Antibody Fv against a plant chitinase: which side chains suit this site

The chemical problem here is a mixed surface. The target is a chitinase from a flowering plant (possibly only one domain of it), an enzyme of the class that breaks down chitin. One part of the site is a greasy helical stretch, Ala12, Val13 and Ile14, with His11 at one end and Phe68 close by. Next to it runs a more polar loop, Gln17, Trp18 and Glu19. A binder has to bury the first part without leaving the polar groups of the second unsatisfied.

Target sequence: MTVQPPKPSSHAVITGQWEPSTTDRAAGRVPGFGVITNIVNGGIECGHGHDNCVADRIGFYKRYCNIFGIGYGGNLDCYKQSPFA

The binder is an antibody Fv, numbered sequentially along each chain rather than by an antibody scheme.

Starting VH and VL: VH: QVQLQESGPGLVKPSETLSLTCAVSGYSISSGIFWGWIRQPPGKGLEWIGSIFLSLPPDYNPSLKSRVTISVDTSKNQFSLKLSSVTAADTAVYYCAGRRLFIAGIHNWGQGTLVTVSS VL: QSVLTQPPSVSAAPGQKVTISCSGSSSNIGFGYVSWYQQLPGTAPKLLIYDNNKRSSGIPDRFSGSKSGTSATLGITGLQTGDEADYYCGTIDDSLGDVFGGGTKLEIK

Predicted complex (target, then binder):
């Protein structure tokens, strides 16, 4: 078993409570909607540049934010994030 | 200014359900905030009960999860706590609370309401 | 027993400084940002510090926070009688959700 930083819950990311490790930051995994996509389906959608499913998730996220009058924040995609192990 | 106010019975009998409501004023309950409940037994420390974001499934303290329901009523700008099968150990001051999207810390607290579990 | 360990009490004279420690593990303090709360007698907690070391709005710079490994520290300088309160650290645990320290009573003598 290799030593890797733990995969945070979406809750820990959304609440701003997750502090990325040095390994996470080097892998491009930083707080924002993009790393939530990585948590949910990163092995398929993240780390290979533009991905249509990632773009679709961002579109839905932005529409949701607009309906509820909330800002998107930064770091919306995971195109250059290494997937969680 | 966001203001949170707890309401509900201050006395609950053992084995019954503790039920509290938090009224939110100065802010829409649907506007990008996690709403939650924290309790503090008299003379003791803080314990997180759970939180809810919009209409998504709530997140609960694993030690309480089987007895807890948190819900939101957007039409009344309120959220609520139900804690079933209470015992004297559930006697505490109950706080409703709010935290912001992607920003750590609990930035908004209600004034707290004491709930006593006693026969 | 709290997941995060704080001393039960600390005391100091007005004008002096104190530190309050918070000890945890890699699953909480080593995983999430630390926040600090002040609870004055008979009132709700108030956020002092978030993101390990950032002061909440309106908090004077004599309050400071830091984190090293699995431990965090709240520092208070220029102590005033109005600082007499209970202080709690809080963070997220990767299994338990939000966790708090047991609290530290600060006495100003």

In the starting model, VH mostly covered the helix: Phe34, Leu101 and Phe102 packed against Ile14, Leu54 reached Phe68, and Asp59 hydrogen-bonded to His11. VL mostly handled the loop, with Phe31 and Tyr33 on Trp18, Asp98 bonded to Gln17, and Lys67 in a salt bridge with Glu19. Structures and binding effects alike are plausible estimates from computer modelling; nothing here was measured in a lab. Each variant below was compared with the parent sequence, meaning the best design up to that point.

1. The first variant carried one change, Ser51→Asp in CDR-H2 of VH. Ser51 sat close to the target's His11 but made little of it. It seems that Ser51→Asp, placed in the parent sequence, was favorable to predicted binding, and by a large margin. In the model Asp51 hydrogen-bonded to His11 and packed against it, while VL Phe31 lost its contact with Ala12. The likely reason is that an acidic side chain is a better partner for histidine than a small neutral one. Asp51 became part of the parent sequence.

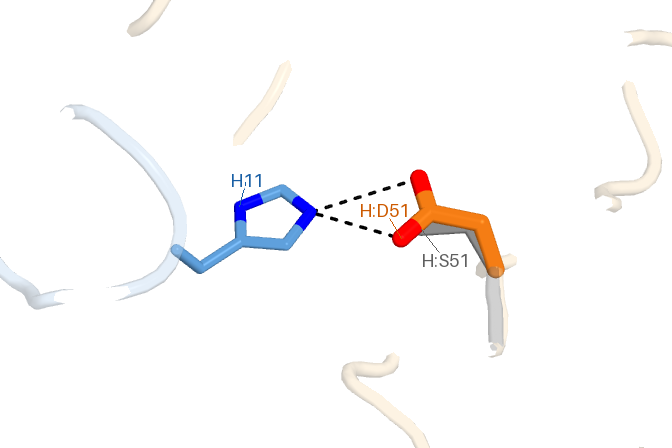
Close-up of VH Ser51→Asp, with the old side chain in gray, the new one in orange and the target's His11 in blue. The close-ups each come from a single predicted structure, whose polar contacts are dashed; the description keeps to bonds found in a majority of the models.

2. Next came two changes together, VH Asp59→Asn and VL Tyr33→Leu. Asp59 packed on His11; Tyr33, in CDR-L1, packed on Gln17, Trp18 and Glu19 and made a backbone-to-backbone hydrogen bond with Gln17. Variant Asp59→Asn plus Tyr33→Leu behaved as a badly compromised binder in the prediction, so the parent sequence stayed as it was. Asn59 still packed on His11, and Leu33 kept the backbone bond but no longer touched Trp18. Losing an aromatic partner for that tryptophan may be the cause, though the pair was not separated.

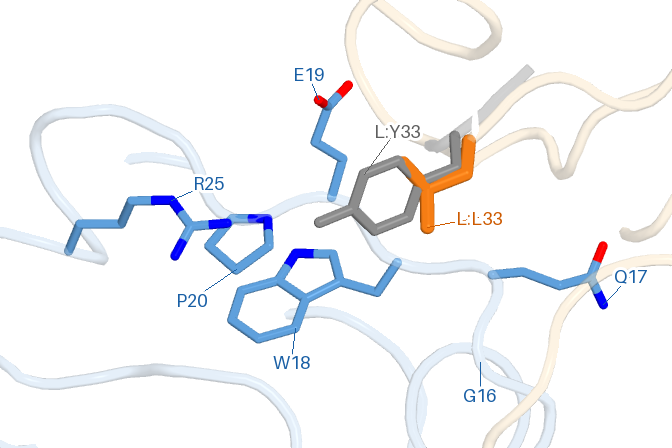
Close-up of VL Tyr33→Leu, with the target's Gly16, Gln17, Trp18, Glu19, Pro20 and Arg25.

3. This variant combined Gly32→Asp in CDR-H1 and Arg100→Ser in CDR-H3, both in VH. Gly32 lay near the target's Ile70, and Arg100 near Ile14 and Thr15, neither with much contact. Here Gly32→Asp with Arg100→Ser lowered predicted binding, and strongly; the parent sequence was kept. Asp32 actually gained a salt bridge with the target's Arg57 and packing on Phe33, while Ser100 ended up loosely near Ile14, Tyr61, Tyr64 and Cys65. Those gains do not explain the drop, and the two changes cannot be told apart.

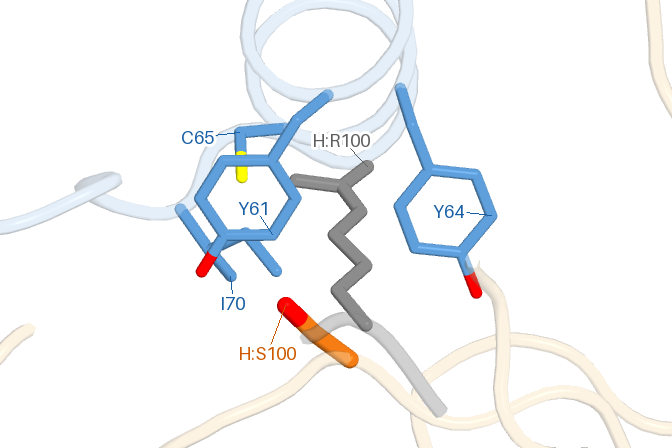
Close-up of VH Arg100→Ser, with the old binder laid onto the new pose and the target's Tyr61, Tyr64, Cys65 and Ile70.

4. A single change in CDR-L3 followed, VL Asp98→Tyr. Asp98 hydrogen-bonded to the target's Gln17. If Asp98→Tyr was introduced into the binder, binding to the target was predicted to weaken greatly, and the change was dropped. The model no longer settled on a trustworthy way of docking, so there are no new contacts to interpret. Tyrosine is much bulkier than aspartate and carries no charge, so it may simply not have fitted beside Gln17.

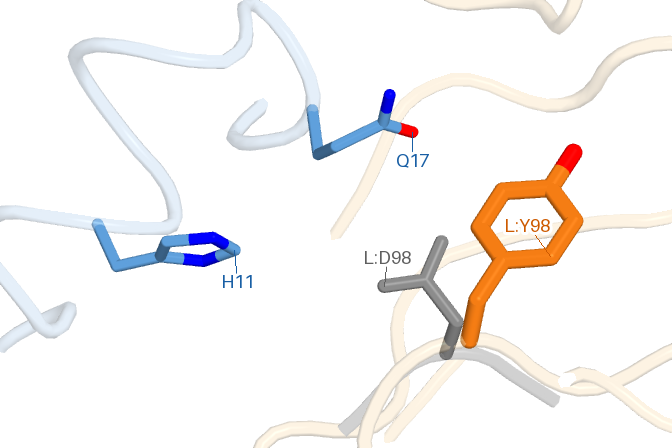
Close-up of VL Asp98→Tyr, with the target's His11 and Gln17.

5. Position 51 of VH came up again, this time as Asp51→Ala. Asp51 was hydrogen-bonded to His11 and packed on it. All told, the Asp51→Ala variant was predicted to bind the target far more weakly, and Asp51 stayed. Ala51 had no lasting contact with the target. VH Asp59 picked up a hydrogen bond to His11 and VH Arg99 packed on Gln17, but evidently this did not compensate. Alanine has no polar group to offer the histidine, which fits the gain seen when Ser51 became Asp.

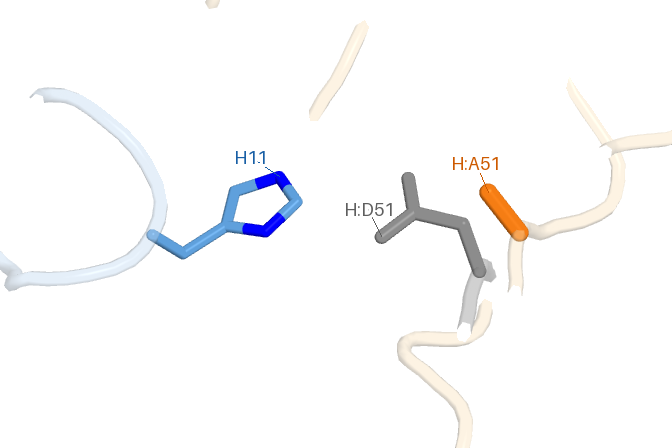
Close-up of VH Asp51→Ala, with the target's His11.

6. Three VH changes were then made at once: Asp51→Gln, Leu54→Trp and Ile103→His. Asp51 held His11, Leu54 packed on Phe68, and Ile103 only brushed Thr15 and Gly16. It seems that this trio, placed in the parent sequence, was highly unfavorable to predicted binding, and none of it was kept. No reliable docked arrangement came out of the model. Replacing the charged Asp51 with neutral glutamine may have contributed, but the blame cannot be divided among the three.

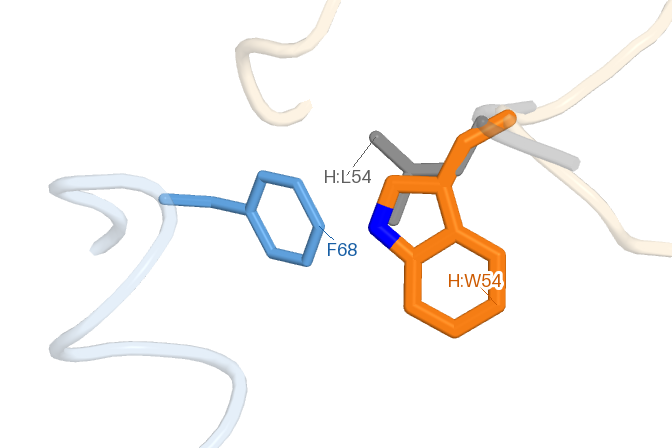
Close-up of VH Leu54→Trp, with the variant laid onto the earlier design's pose and the target's Phe68.

7. Two VH phenylalanines were shortened together, Phe53→Leu and Phe102→Leu. Phe53 barely met Ile70, whereas Phe102 packed on Val13, Ile14 and Gly32 and made a backbone-to-backbone hydrogen bond with Ile14. Variant Phe53→Leu plus Phe102→Leu behaved as a compromised binder by prediction, a plain loss rather than a collapse, and the parent sequence stood. Leu102 kept the backbone bond and Ile14 but lost Val13 and Gly32; Leu53 touched nothing steadily. The smaller, non-aromatic side chain at 102 probably covered less of the helix.

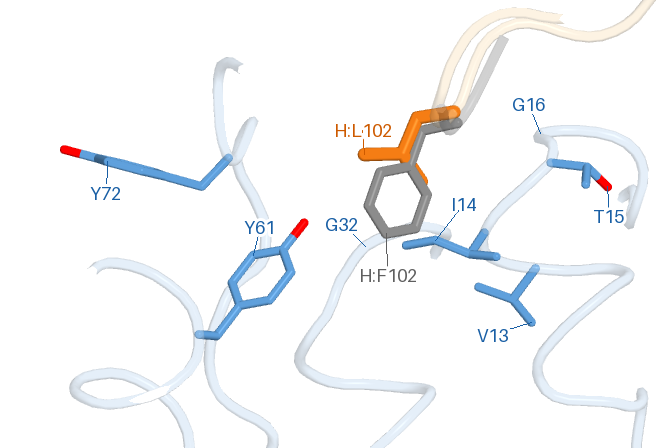
Close-up of VH Phe102→Leu, with the target's Val13, Ile14, Thr15, Gly16, Gly32, Tyr61 and Tyr72.

8. The next pair was Phe34→Thr and Asp59→Glu, both in VH. Phe34 packed on Ile14 and Thr15, and Asp59 on His11. Here Phe34→Thr with Asp59→Glu raised predicted binding, a plain improvement, and both changes were carried forward. Thr34 touched only Thr15, and Glu59 still packed on His11. Phe53 moved onto Ile14, while Leu54 let go of Phe68. On contacts alone the gain is hard to account for, and neither change can claim it.

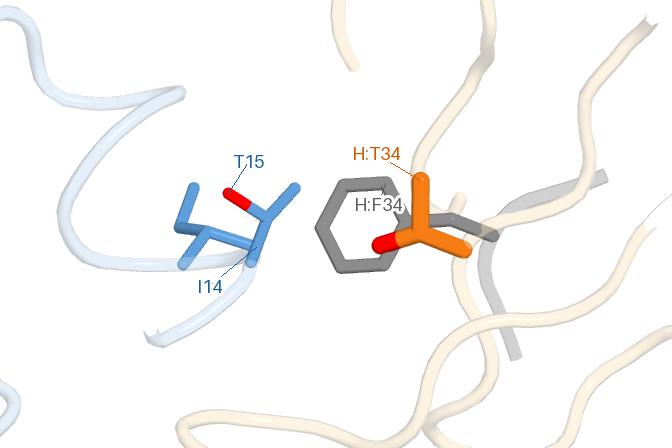
Close-up of VH Phe34→Thr, with the target's Ile14 and Thr15.

9. Arg100→His in VH was tested alone. Arg100 sat at the margin of Ile14 and Thr15 with hardly any contact. If Arg100→His was introduced into the binder, binding to the target was predicted to stay about the same, and the parent sequence kept its arginine. His100 hovered near the same two residues. A side chain that contributes so little is probably easy to exchange.

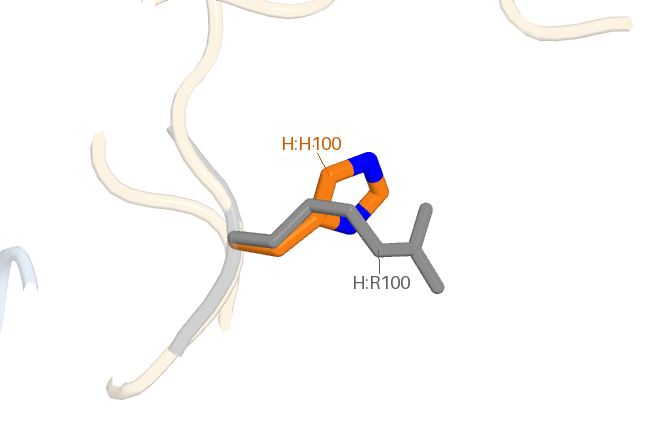
Close-up of VH Arg100→His, where no target residue is close enough to be drawn.

10. Another VH triple followed: Ser31→Gly, Gly32→Asp and Asp51→Ser. Ser31 and Gly32 only skirted Ile70, while Asp51 bonded to and packed on His11. All told, the triple variant was predicted to bind the target far more weakly, and it was set aside. The model gave no dependable docking to inspect. Undoing the acid at 51 is a likely contributor, since Ser51 was much the poorer choice in the first comparison, but the other two changes may have added to the harm.

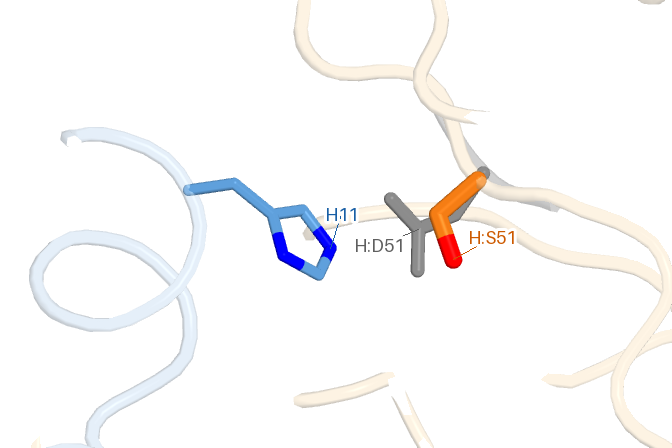
Close-up of VH Asp51→Ser, with the variant laid onto the earlier design's pose and the target's His11.

11. This variant joined VH Ser30→Leu, VH Thr34→Ile and VL Asp51→Tyr. Ser30 packed on Phe68, Thr34 on Thr15, and VL Asp51 lay near Gly16 with little contact. It seems that these three changes, placed in the parent sequence, were favorable to predicted binding, a plain gain, and all three were kept. Leu30 stayed on Phe68, Ile34 covered both Ile14 and Thr15, and VL Tyr51 still barely met Gly16. VH Leu54 returned to Phe68 as Phe53 left Ile14. More greasy surface against greasy residues may be the reason, though the share of each change is unknown.

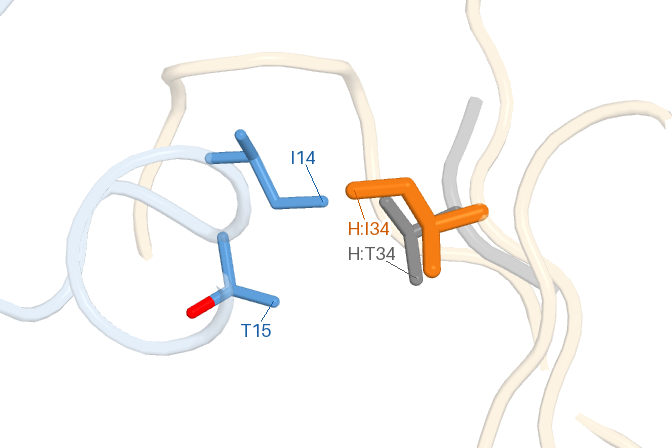
Close-up of VH Thr34→Ile, with the target's Ile14 and Thr15.

12. VL Tyr33→Pro was a single change. In this parent sequence Tyr33 packed on Gln17, Trp18 and Glu19, shared the backbone bond with Gln17, and also hydrogen-bonded to Arg25. Variant Tyr33→Pro behaved as a severely compromised binder in the prediction, and Tyr33 remained. Pro33 touched only Gln17 and Glu19; the backbone bond, Trp18 and Arg25 were all lost, as was VL Phe31's backbone bond with Glu19. Like leucine before it, proline has no aromatic ring to set against Trp18, which probably matters.

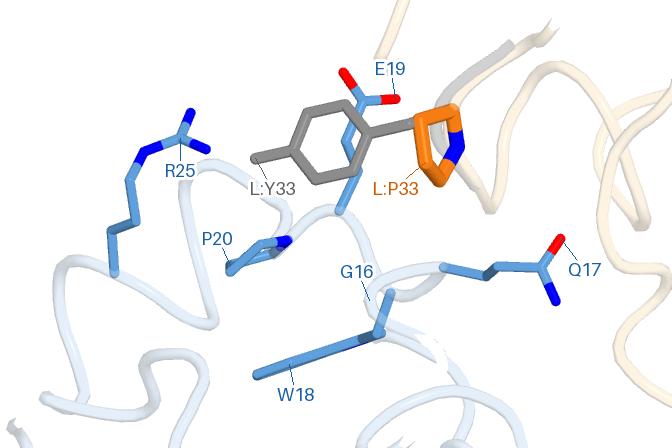
Close-up of VL Tyr33→Pro, with the target's Gly16, Gln17, Trp18, Glu19, Pro20 and Arg25.

13. VH Glu59→Asp put back the shorter acid. Glu59 packed on His11. Here Glu59→Asp kept predicted binding steady, and the parent sequence retained glutamate. Asp59 packed on His11 as well. Both side chains are acidic and differ only slightly in length, so similar behavior is unsurprising.

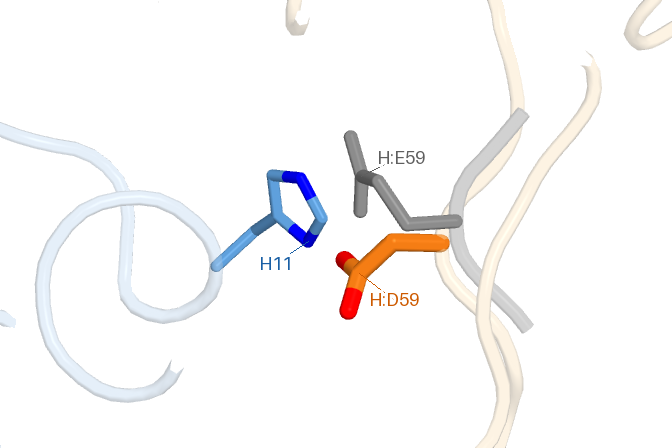
Close-up of VH Glu59→Asp, with the target's His11.

14. VH Phe102→Tyr added a hydroxyl to the residue that packed on Val13, Ile14 and Gly32. If Phe102→Tyr was introduced into the binder, binding to the target was predicted to stay about the same, so Phe102 was left in place. Tyr102 kept every old contact, including the backbone bond with Ile14, and added packing on Ile36 and a hydrogen bond to Tyr61. The extra contacts brought no predicted benefit; the retained aromatic ring may be what counts.

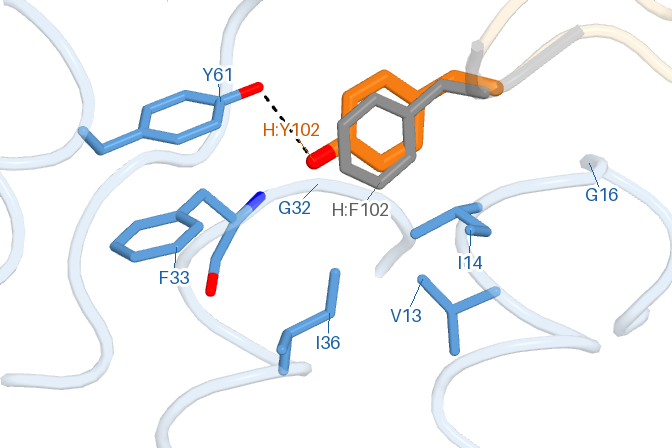
Close-up of VH Phe102→Tyr, with the target's Val13, Ile14, Gly16, Gly32, Phe33, Ile36 and Tyr61.

15. The last variant paired VH Leu54→Phe with VL Ile92→Leu. Leu54 packed on Phe68, and Ile92 on Ala12 and Gln17. All told, the Leu54→Phe plus Ile92→Leu variant was predicted to bind the target more weakly, a plain loss, and neither change was adopted. Phe54 came off Phe68 and only grazed Tyr64, VH Trp48 lost His11, and Leu92 kept both its contacts. The bulkier ring at 54 perhaps fitted less well, but the changes were not separated.

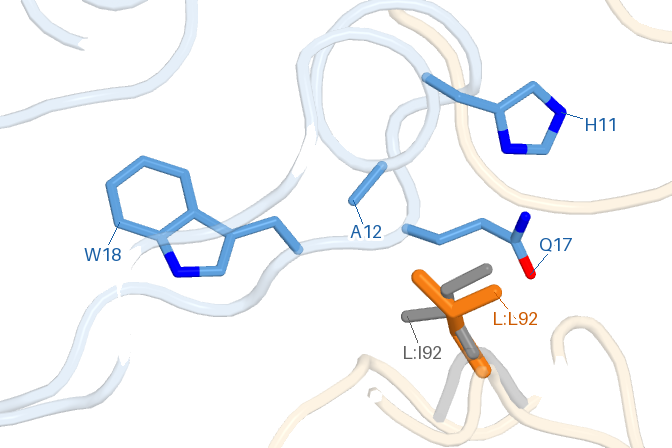
Close-up of VL Ile92→Leu, with the target's His11, Ala12, Gln17 and Trp18.

The best design overall was therefore the one from variant 11, predicted to bind far better than the start. It carries Ser30→Leu, Phe34→Ile, Ser51→Asp and Asp59→Glu in VH, and Asp51→Tyr in VL.

Final VH and VL: VH: QVQLQESGPGLVKPSETLSLTCAVSGYSILSGIIWGWIRQPPGKGLEWIGDIFLSLPPEYNPSLKSRVTISVDTSKNQFSLKLSSVTAADTAVYYCAGRRLFIAGIHNWGQGTLVTVSS VL: QSVLTQPPSVSAAPGQKVTISCSGSSSNIGFGYVSWYQQLPGTAPKLLIYYNNKRSSGIPDRFSGSKSGTSATLGITGLQTGDEADYYCGTIDDSLGDVFGGGTKLEIK

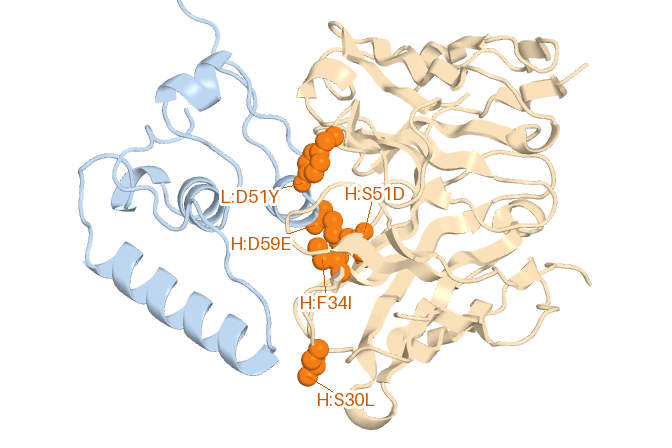
The whole final complex, with the target in pale blue, the binder in pale orange and the side chains that differ from the start as orange spheres.

What does this target want from a binder? The predictions most clearly favor an acid at VH 51 facing His11: serine and alanine were both much poorer there. At VH 59, beside the same histidine, aspartate and glutamate looked interchangeable. The helix and Phe68 call for greasy side chains, with an aromatic at VH 102 (phenylalanine or tyrosine) and, less certainly because the changes came in groups, leucine at VH 30 and 54 and isoleucine at VH 34. On the loop, the predictions favor keeping tyrosine at VL 33 for Trp18 and aspartate at VL 98 for Gln17. VL Phe31, Asn52 and Lys67 also contact the loop but were never varied, so their importance is only suggested. The things to avoid are neutral replacements at VH 51, loss of the ring at VL 33, and tyrosine at VL 98. Aspartate at VH 32 deserves caution, since both combinations containing it fared badly, whereas VH 100 tolerated histidine in place of arginine.